Designing a nanobody against an EfeO-type cupredoxin-like protein

The target is an EfeO-type cupredoxin-like domain-containing protein from Azospirillum.

Target sequence: MSAAASPTLAGDDPSFIIEFNDGTMSPQRLEVPADTRFELRLVNKGRTPAEFESLPLRKEKVLAPESESFMVIKGLDPGEYPFFDDFHPEAPPAVLVAK

Starting nanobody, numbered sequentially along the chain: QVQLQESGGGLVAAGGSLRLSCAASGNIFLIRALGWYRQAPGKERELVASIIDDDIISYADSVKGRFTISRDNAKNTVYLAMASLKPEDTAVYYCAAILKRYYRGRRVPNAGYNYWGQGTQVTVSS

Computed backbone of the complex, before any changes:
């Protein structure tokens, strides 16, 4: 399976998925288009809470166990934007890469 | 630094009701999430219900509409009201808590670790 999610082509913003599972995040490195508005879909497949949190993006979203949510990210300058799961601090952080 | 004690389990006939309690003590101001889990013999522990940030409530599909999680802040107690009980609900029920990472700008020791109670048995007879 390709690590990169395909954007939606039906006139919606491009959409990308991050999965959380009780201390893991996948993918660890997610490429997104720079200077482009996109949807980030957050899926918690775990049995514990999770959180998408990114200090450089100034974004956070709490996810109940076995739940989904989303957020819209306005165009990012090219660069790397680390994120982590505040409910599982031992997990290695992941990164959004805007190109 | 947080202790959890479950109570309220027992034997009940199918279709009956029970209310479980989870009393929290210790550094309870650090608790960010509380939840109920259950484990039937020979099965993995599964989520039943949770409260996150005193606000976000969720239920497993198998219990939606029958179970209600609620909280009494004055008693530092979380409840699981169980109605329309089925034999499939037979399990040991556990309360669990997760602590905040930071409190007033300072890192909380052992944040992120699940704190568990000792469990309370619920048995639903046919």
């Amino acid at each position: 399976m390709s690590a990169a999610a395909s954007p939606t082509l039906a006139g919606d913003d491009p959409s990308f998925i991050i999965e959380f599972n009780d201390g893991t995040m996948s993918p660890q490195r997610l490429e997104v288009p720079a200077d482009t508005r996109f949807e980030l879909r957050l899926v918690n497949k775990g049995r514990t809470p999770a959180e998408f949190e990114s200090l450089p993006l100034r974004k956070e979203k709490v996810l109940a166990p076995e739940s989904e949510s989303f957020m819209v990210i306005k165009g990012l300058d090219p660069g790397e934007y680390p994120f982590f799961d505040d409910f599982h601090p031992e997990a290695p952080p992941a990164v959004l890469v805007a190109k | 630094q947080v202790q959890l004690q479950e109570s309220g389990g027992g034997l009940v006939a199918a279709g009956g009701s029970l209310r479980l309690s989870c009393a929290a003590s210790g550094n309870i101001f650090l608790i960010r999430a509380l939840g109920w889990y259950r484990q039937a013999p020979g099965k993995e522990r599964e989520l039943v219900a949770s409260i996150i940030d005193d606000d976000i409530i969720s239920y497993a599909d198998s219990v939606k509409g029958r179970f209600t999680i609620s909280r009494d802040n004055a008693k530092n107690t979380v409840y699981l009201a169980m109605a329309s009980l089925k034999p499939e609900d037979t399990a040991v029920y556990y309360c669990a808590a997760i602590l905040k990472r930071y409190y007033r700008g300072r890192r909380v020791p052992n944040a992120g670790y699940n704190y568990w109670g000792q469990g309370t048995q619920v048995t639903v007879s046919s």

All structures and binding effects here are model predictions, and experiments might show something different.

Problem: With the starting nanobody as the parent sequence, what do F29D in CDR1, I52V in CDR2 and N114D in CDR3 do together?

Solution: The variant is predicted to bind more weakly. Of the three original residues, I52 does the most, nestling against target P49, V62, A64 and F87. Binder N114 only grazes target T48, and F29 has no lasting contact. The variant cannot be placed reliably on the target, so its new contacts are unknown.

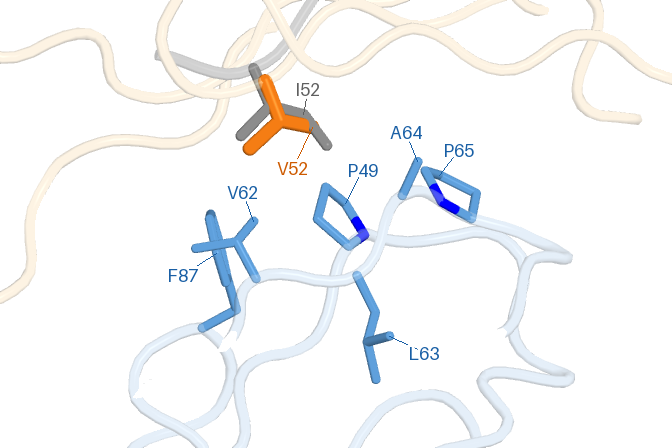
I52V near target P49, V62, A64 and F87, with the old side chain gray, the new one orange and target residues blue. Only one of the repeated predictions is pictured each time, with dashes for its possible hydrogen bonds; the text goes by what most predictions agree on, which may be fewer bonds.

Problem: What happens with I52L alone?

Solution: Predicted binding is weaker. Leucine matches isoleucine in size and is similarly hydrophobic, but branches farther from the backbone. Shape may therefore matter against target V62 and F87, although the variant's placement is too uncertain to confirm this.

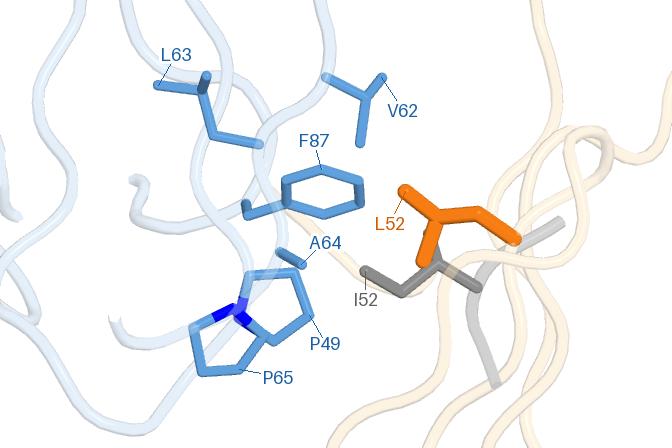
I52L beside target P49, V62, A64 and F87.

Problem: How does I52M fare alongside R101L in CDR3?

Solution: This pair is predicted to bind much more weakly, with no dependable structure for the complex. Binder R101 lies against target D86 and P89 and forms a salt bridge with D86. Leucine cannot pair with that acid, but the flexible methionine at 52 may share the responsibility.

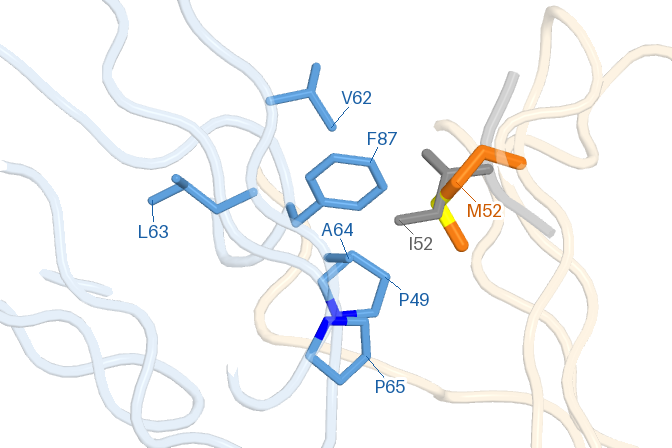
I52M overlaid on the parent's pose, near target P49, V62, A64 and F87.

Problem: What about S58L in CDR2 with R101N?

Solution: The model has it binding much more weakly. Binder S58 only skims target A64 and P65, and leucine adds bulk there, while asparagine removes the charge facing target D86. Either could matter, as the new arrangement is unresolved.

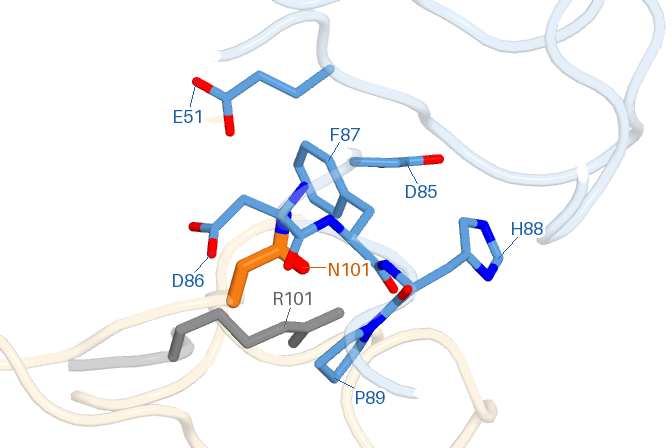
R101N overlaid on the parent's pose, near target D86, F87 and P89.

Problem: Suppose I52V comes with G112R in CDR3. What follows?

Solution: Much weaker binding is predicted. Binder G112 sits at the fringe of target F87 and P89. Arginine might crowd that spot or restrict the loop, but there is no trustworthy placement to show it.

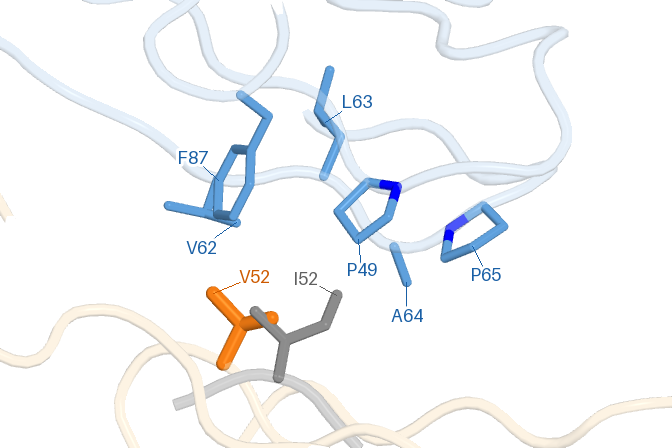
I52V among target P49, V62, A64 and F87.

Problem: How does the nanobody respond to S58V plus Y113R in CDR3?

Solution: It is predicted to bind much more weakly, and its position on the target becomes uncertain. Binder S58 brushes target A64 and P65, and binder Y113 brushes target E90. Such light contacts do not explain so large a loss.

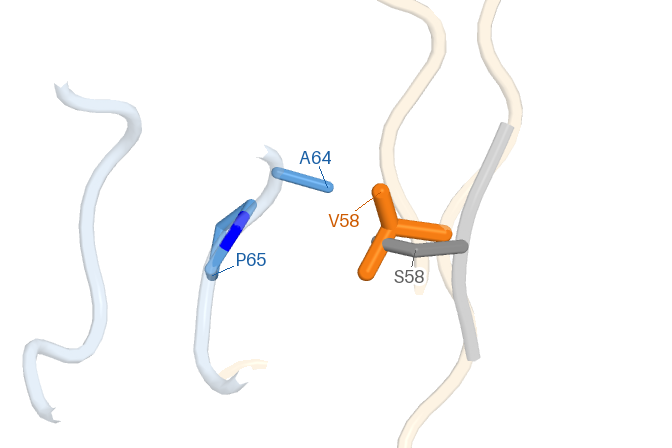
S58V overlaid on the parent's pose, beside target A64 and P65.

Problem: What does A33Y in CDR1 do?

Solution: This variant is predicted to bind more tightly and becomes the parent sequence. Alanine scarcely reaches target P49 and F87, whereas tyrosine rests against target P49 and P65. Aromatic rings sit well on prolines, which plausibly outweighs the contact that binder I52 loses with P49.

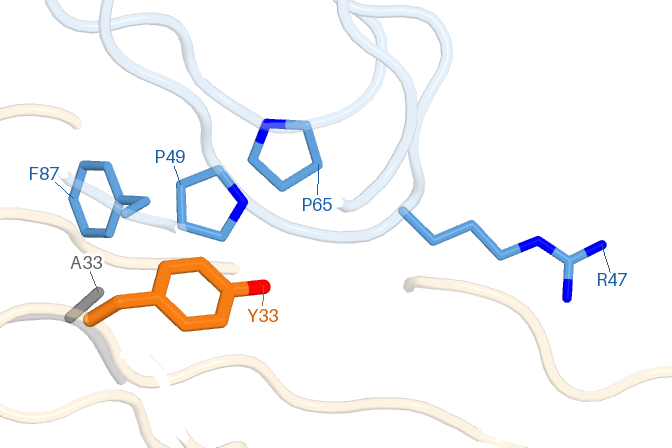
A33Y with target R47, P49, P65 and F87.

Problem: With Y33 in place, what comes of I56T and S58P in CDR2?

Solution: Binding is predicted to be much weaker, and no reliable complex emerges. Threonine offers less nonpolar surface where binder I56 meets target V62, and proline removes a backbone hydrogen bond donor and may distort CDR2. The two effects cannot be separated.

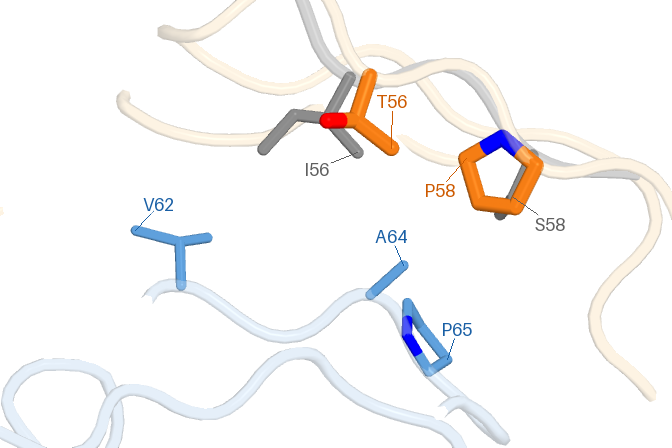
I56T and S58P overlaid on the parent's pose, near target V62, A64 and P65.

Problem: What if I52V joins I98M and N114I in CDR3?

Solution: The trio is predicted to bind more tightly, and all three enter the parent sequence. Binder V52 keeps target V62 and F87 but releases A64. Binder M98 keeps target P49 and trades F87 for T48, which binder I114 also meets more fully than asparagine does. Elsewhere, binder S50 and A111 gain target P65 and P89 respectively, while binder E44 loses a salt bridge to target R47. Nonpolar cover for T48 may help, but this variant cannot single out one substitution.

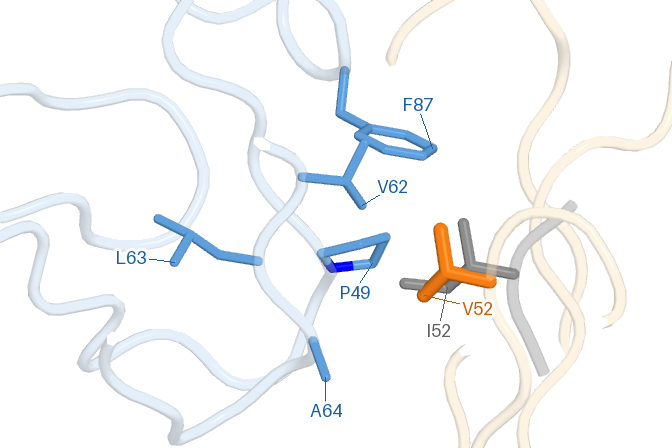
I52V against target P49, V62, A64 and F87.

Problem: How does I56L compare with this parent sequence?

Solution: Predicted binding is about the same, and I56 stays. Leucine retains target V62 and also reaches L63 and A64, so touching more residues need not bring a gain.

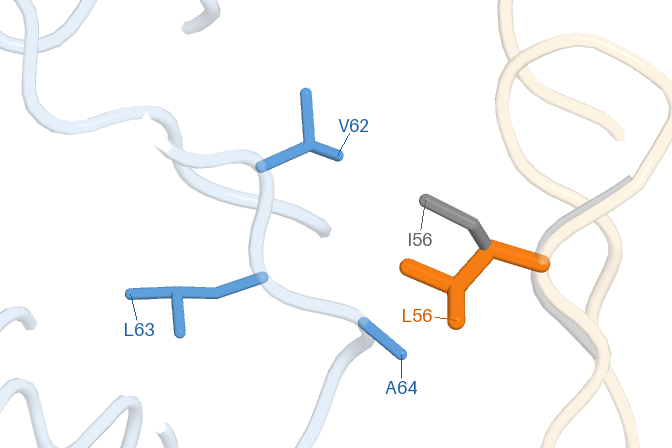
I56L beside target V62, L63 and A64.

Problem: What is the effect of the reversal Y33A?

Solution: The nanobody is predicted to bind more weakly. Alanine contacts target F87 and binder V52 picks up target P49, but the ring spanning target P49 and P65 is gone. This supports the inference that covering both prolines is valuable.

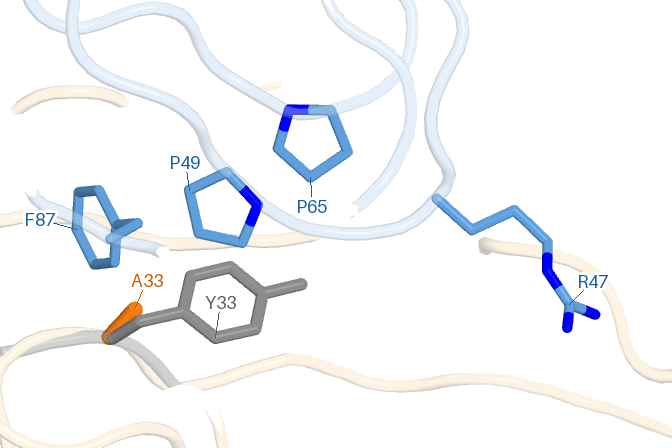
Y33A with target R47, P49, P65 and F87.

Problem: Where do D53L and I56L in CDR2, together with G112N, lead?

Solution: They lead to much weaker predicted binding. Binder L53 settles onto target V62, L56 shifts to target A64, and N112 loses glycine's light touch on target F87 through E90. Binder R32 also loses its salt bridges to target E51 and D86, although binder K100 now pairs with E51. Since I56L alone is neutral, suspicion falls on D53L, G112N or the combination.

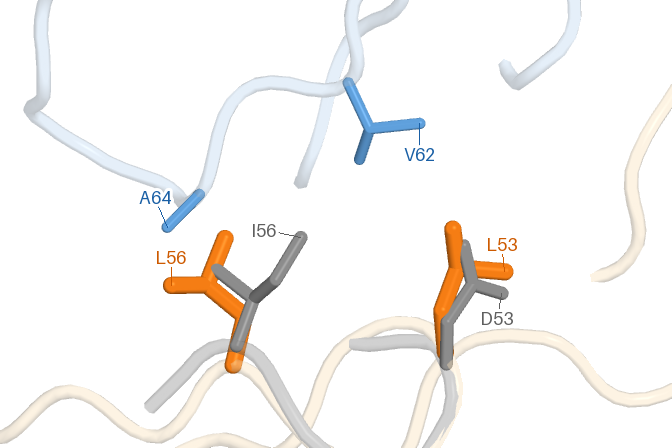
D53L and I56L near target V62 and A64.

Problem: What does M98S do by itself?

Solution: With serine, the nanobody is predicted to bind much more weakly. Methionine lies across target T48 and P49, while the short, polar serine only grazes P49 and F87. It probably leaves a nonpolar space unfilled.

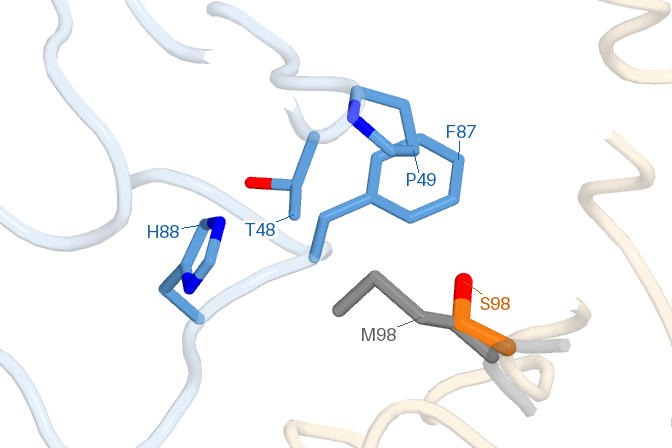
M98S with target T48, P49, F87 and H88.

Problem: And R32F in CDR1?

Solution: Predicted binding is much weaker. Phenylalanine preserves the contact with target F87 but cannot replace arginine's salt bridges to target E51 and D86. Binder R101 loses its bridge to D86 too, and binder S50 leaves target P65. This acidic patch appears to need the positive charge at 32.

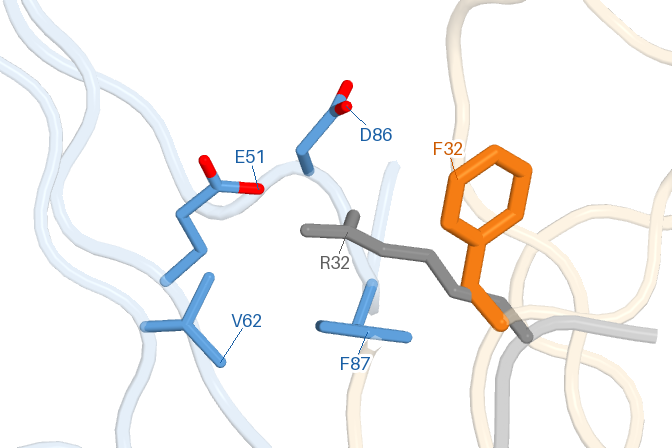
R32F among target E51, V62, D86 and F87.

Problem: How do R107Y, G112N and I114V, all in CDR3, act together?

Solution: The variant is predicted to bind more weakly. None of the new residues holds a steady contact, whereas binder I114 rests on target T48, and R107 and G112 both skim target P89. The bridge from binder R101 to target D86 also disappears. CDR3 may be sitting less snugly, though no single substitution can be blamed.

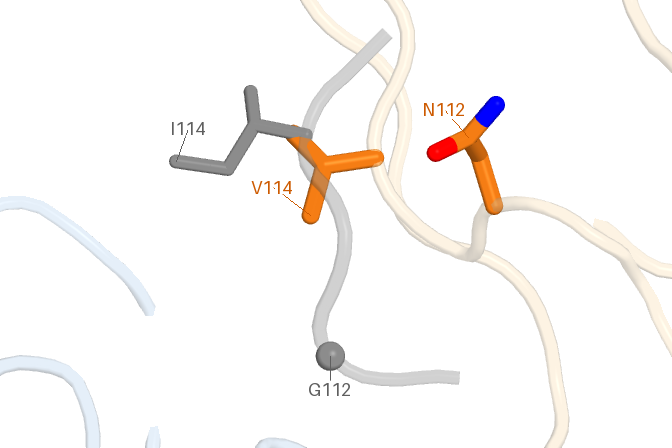
G112N and I114V, with the parent overlaid on the variant's pose and no target residue near enough to draw.

Problem: What happens when M98I restores the starting residue?

Solution: Weaker binding is predicted. Isoleucine contacts target P49 and F87 instead of T48 and P49, and binder A111 loses target P89. This isolates a benefit of methionine, perhaps because its longer, unbranched chain reaches T48.

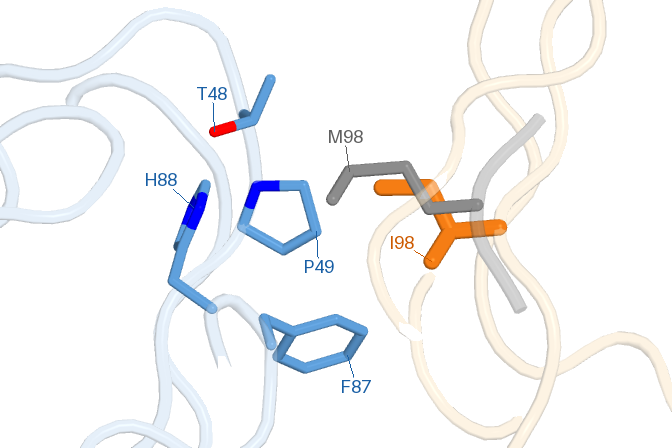
M98I with target T48, P49, F87 and H88.

Problem: What results from K100S and R101G in CDR3?

Solution: This variant is predicted to bind more tightly, and both substitutions are kept. Binder K100 has no steady partner, but S100 hydrogen bonds to target D86. Binder R101's salt bridge to D86 and its contacts with target F84 and P89 give way to hydrogen bonds from the G101 backbone to D86, including a backbone-to-backbone one. Binder Y102 now covers F84 and P89, and R107 closes on P89. Smaller residues may let the loop approach more closely, though their separate shares are unknown.

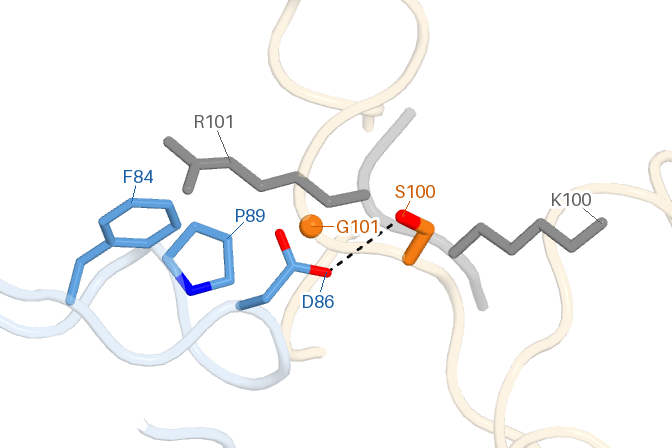
K100S and R101G beside target F84, D86 and P89.

That variant is the best overall. It carries A33Y, I52V, I98M, K100S, R101G and N114I, and is predicted to bind much more tightly than the starting nanobody, with a confidently modelled interface.

Final sequence: QVQLQESGGGLVAAGGSLRLSCAASGNIFLIRYLGWYRQAPGKERELVASIVDDDIISYADSVKGRFTISRDNAKNTVYLAMASLKPEDTAVYYCAAMLSGYYRGRRVPNAGYIYWGQGTQVTVSS

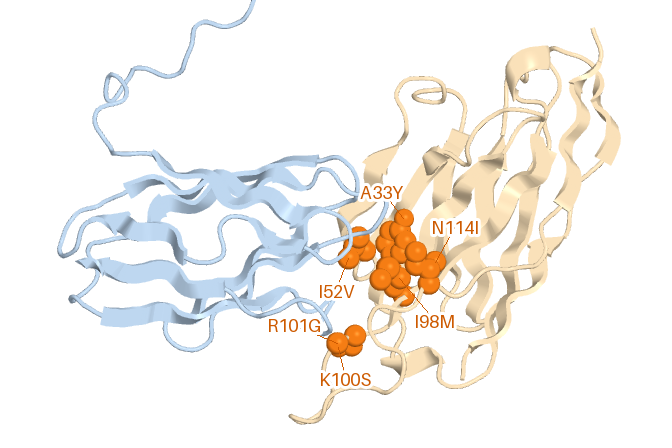
The whole final complex, with the target pale blue, the binder pale orange and side chains that differ from the start as orange spheres.

What, then, does this target want from a binder? The predictions most clearly favor arginine at 32 for target E51 and D86, tyrosine at 33 across target P49 and P65, and a long nonpolar methionine at 98 against target T48 and P49. On evidence from combined substitutions, they also favor isoleucine at 114 beside T48, and a small serine and glycine at 100 and 101 that hydrogen bond to D86, with binder Y102 over target F84 and P89. Aliphatic residues at 52 and 56 cover target V62, while framework Y37 and R45 hydrogen bond to target R47.

The predictions argue against trading the charge at 32 for a ring, shrinking 33 or 98, and, in the starting background, leucine at 52. Replacing binder S58 or G112 also calls for caution: every such variant is predicted to bind more weakly, although each carries other substitutions as well.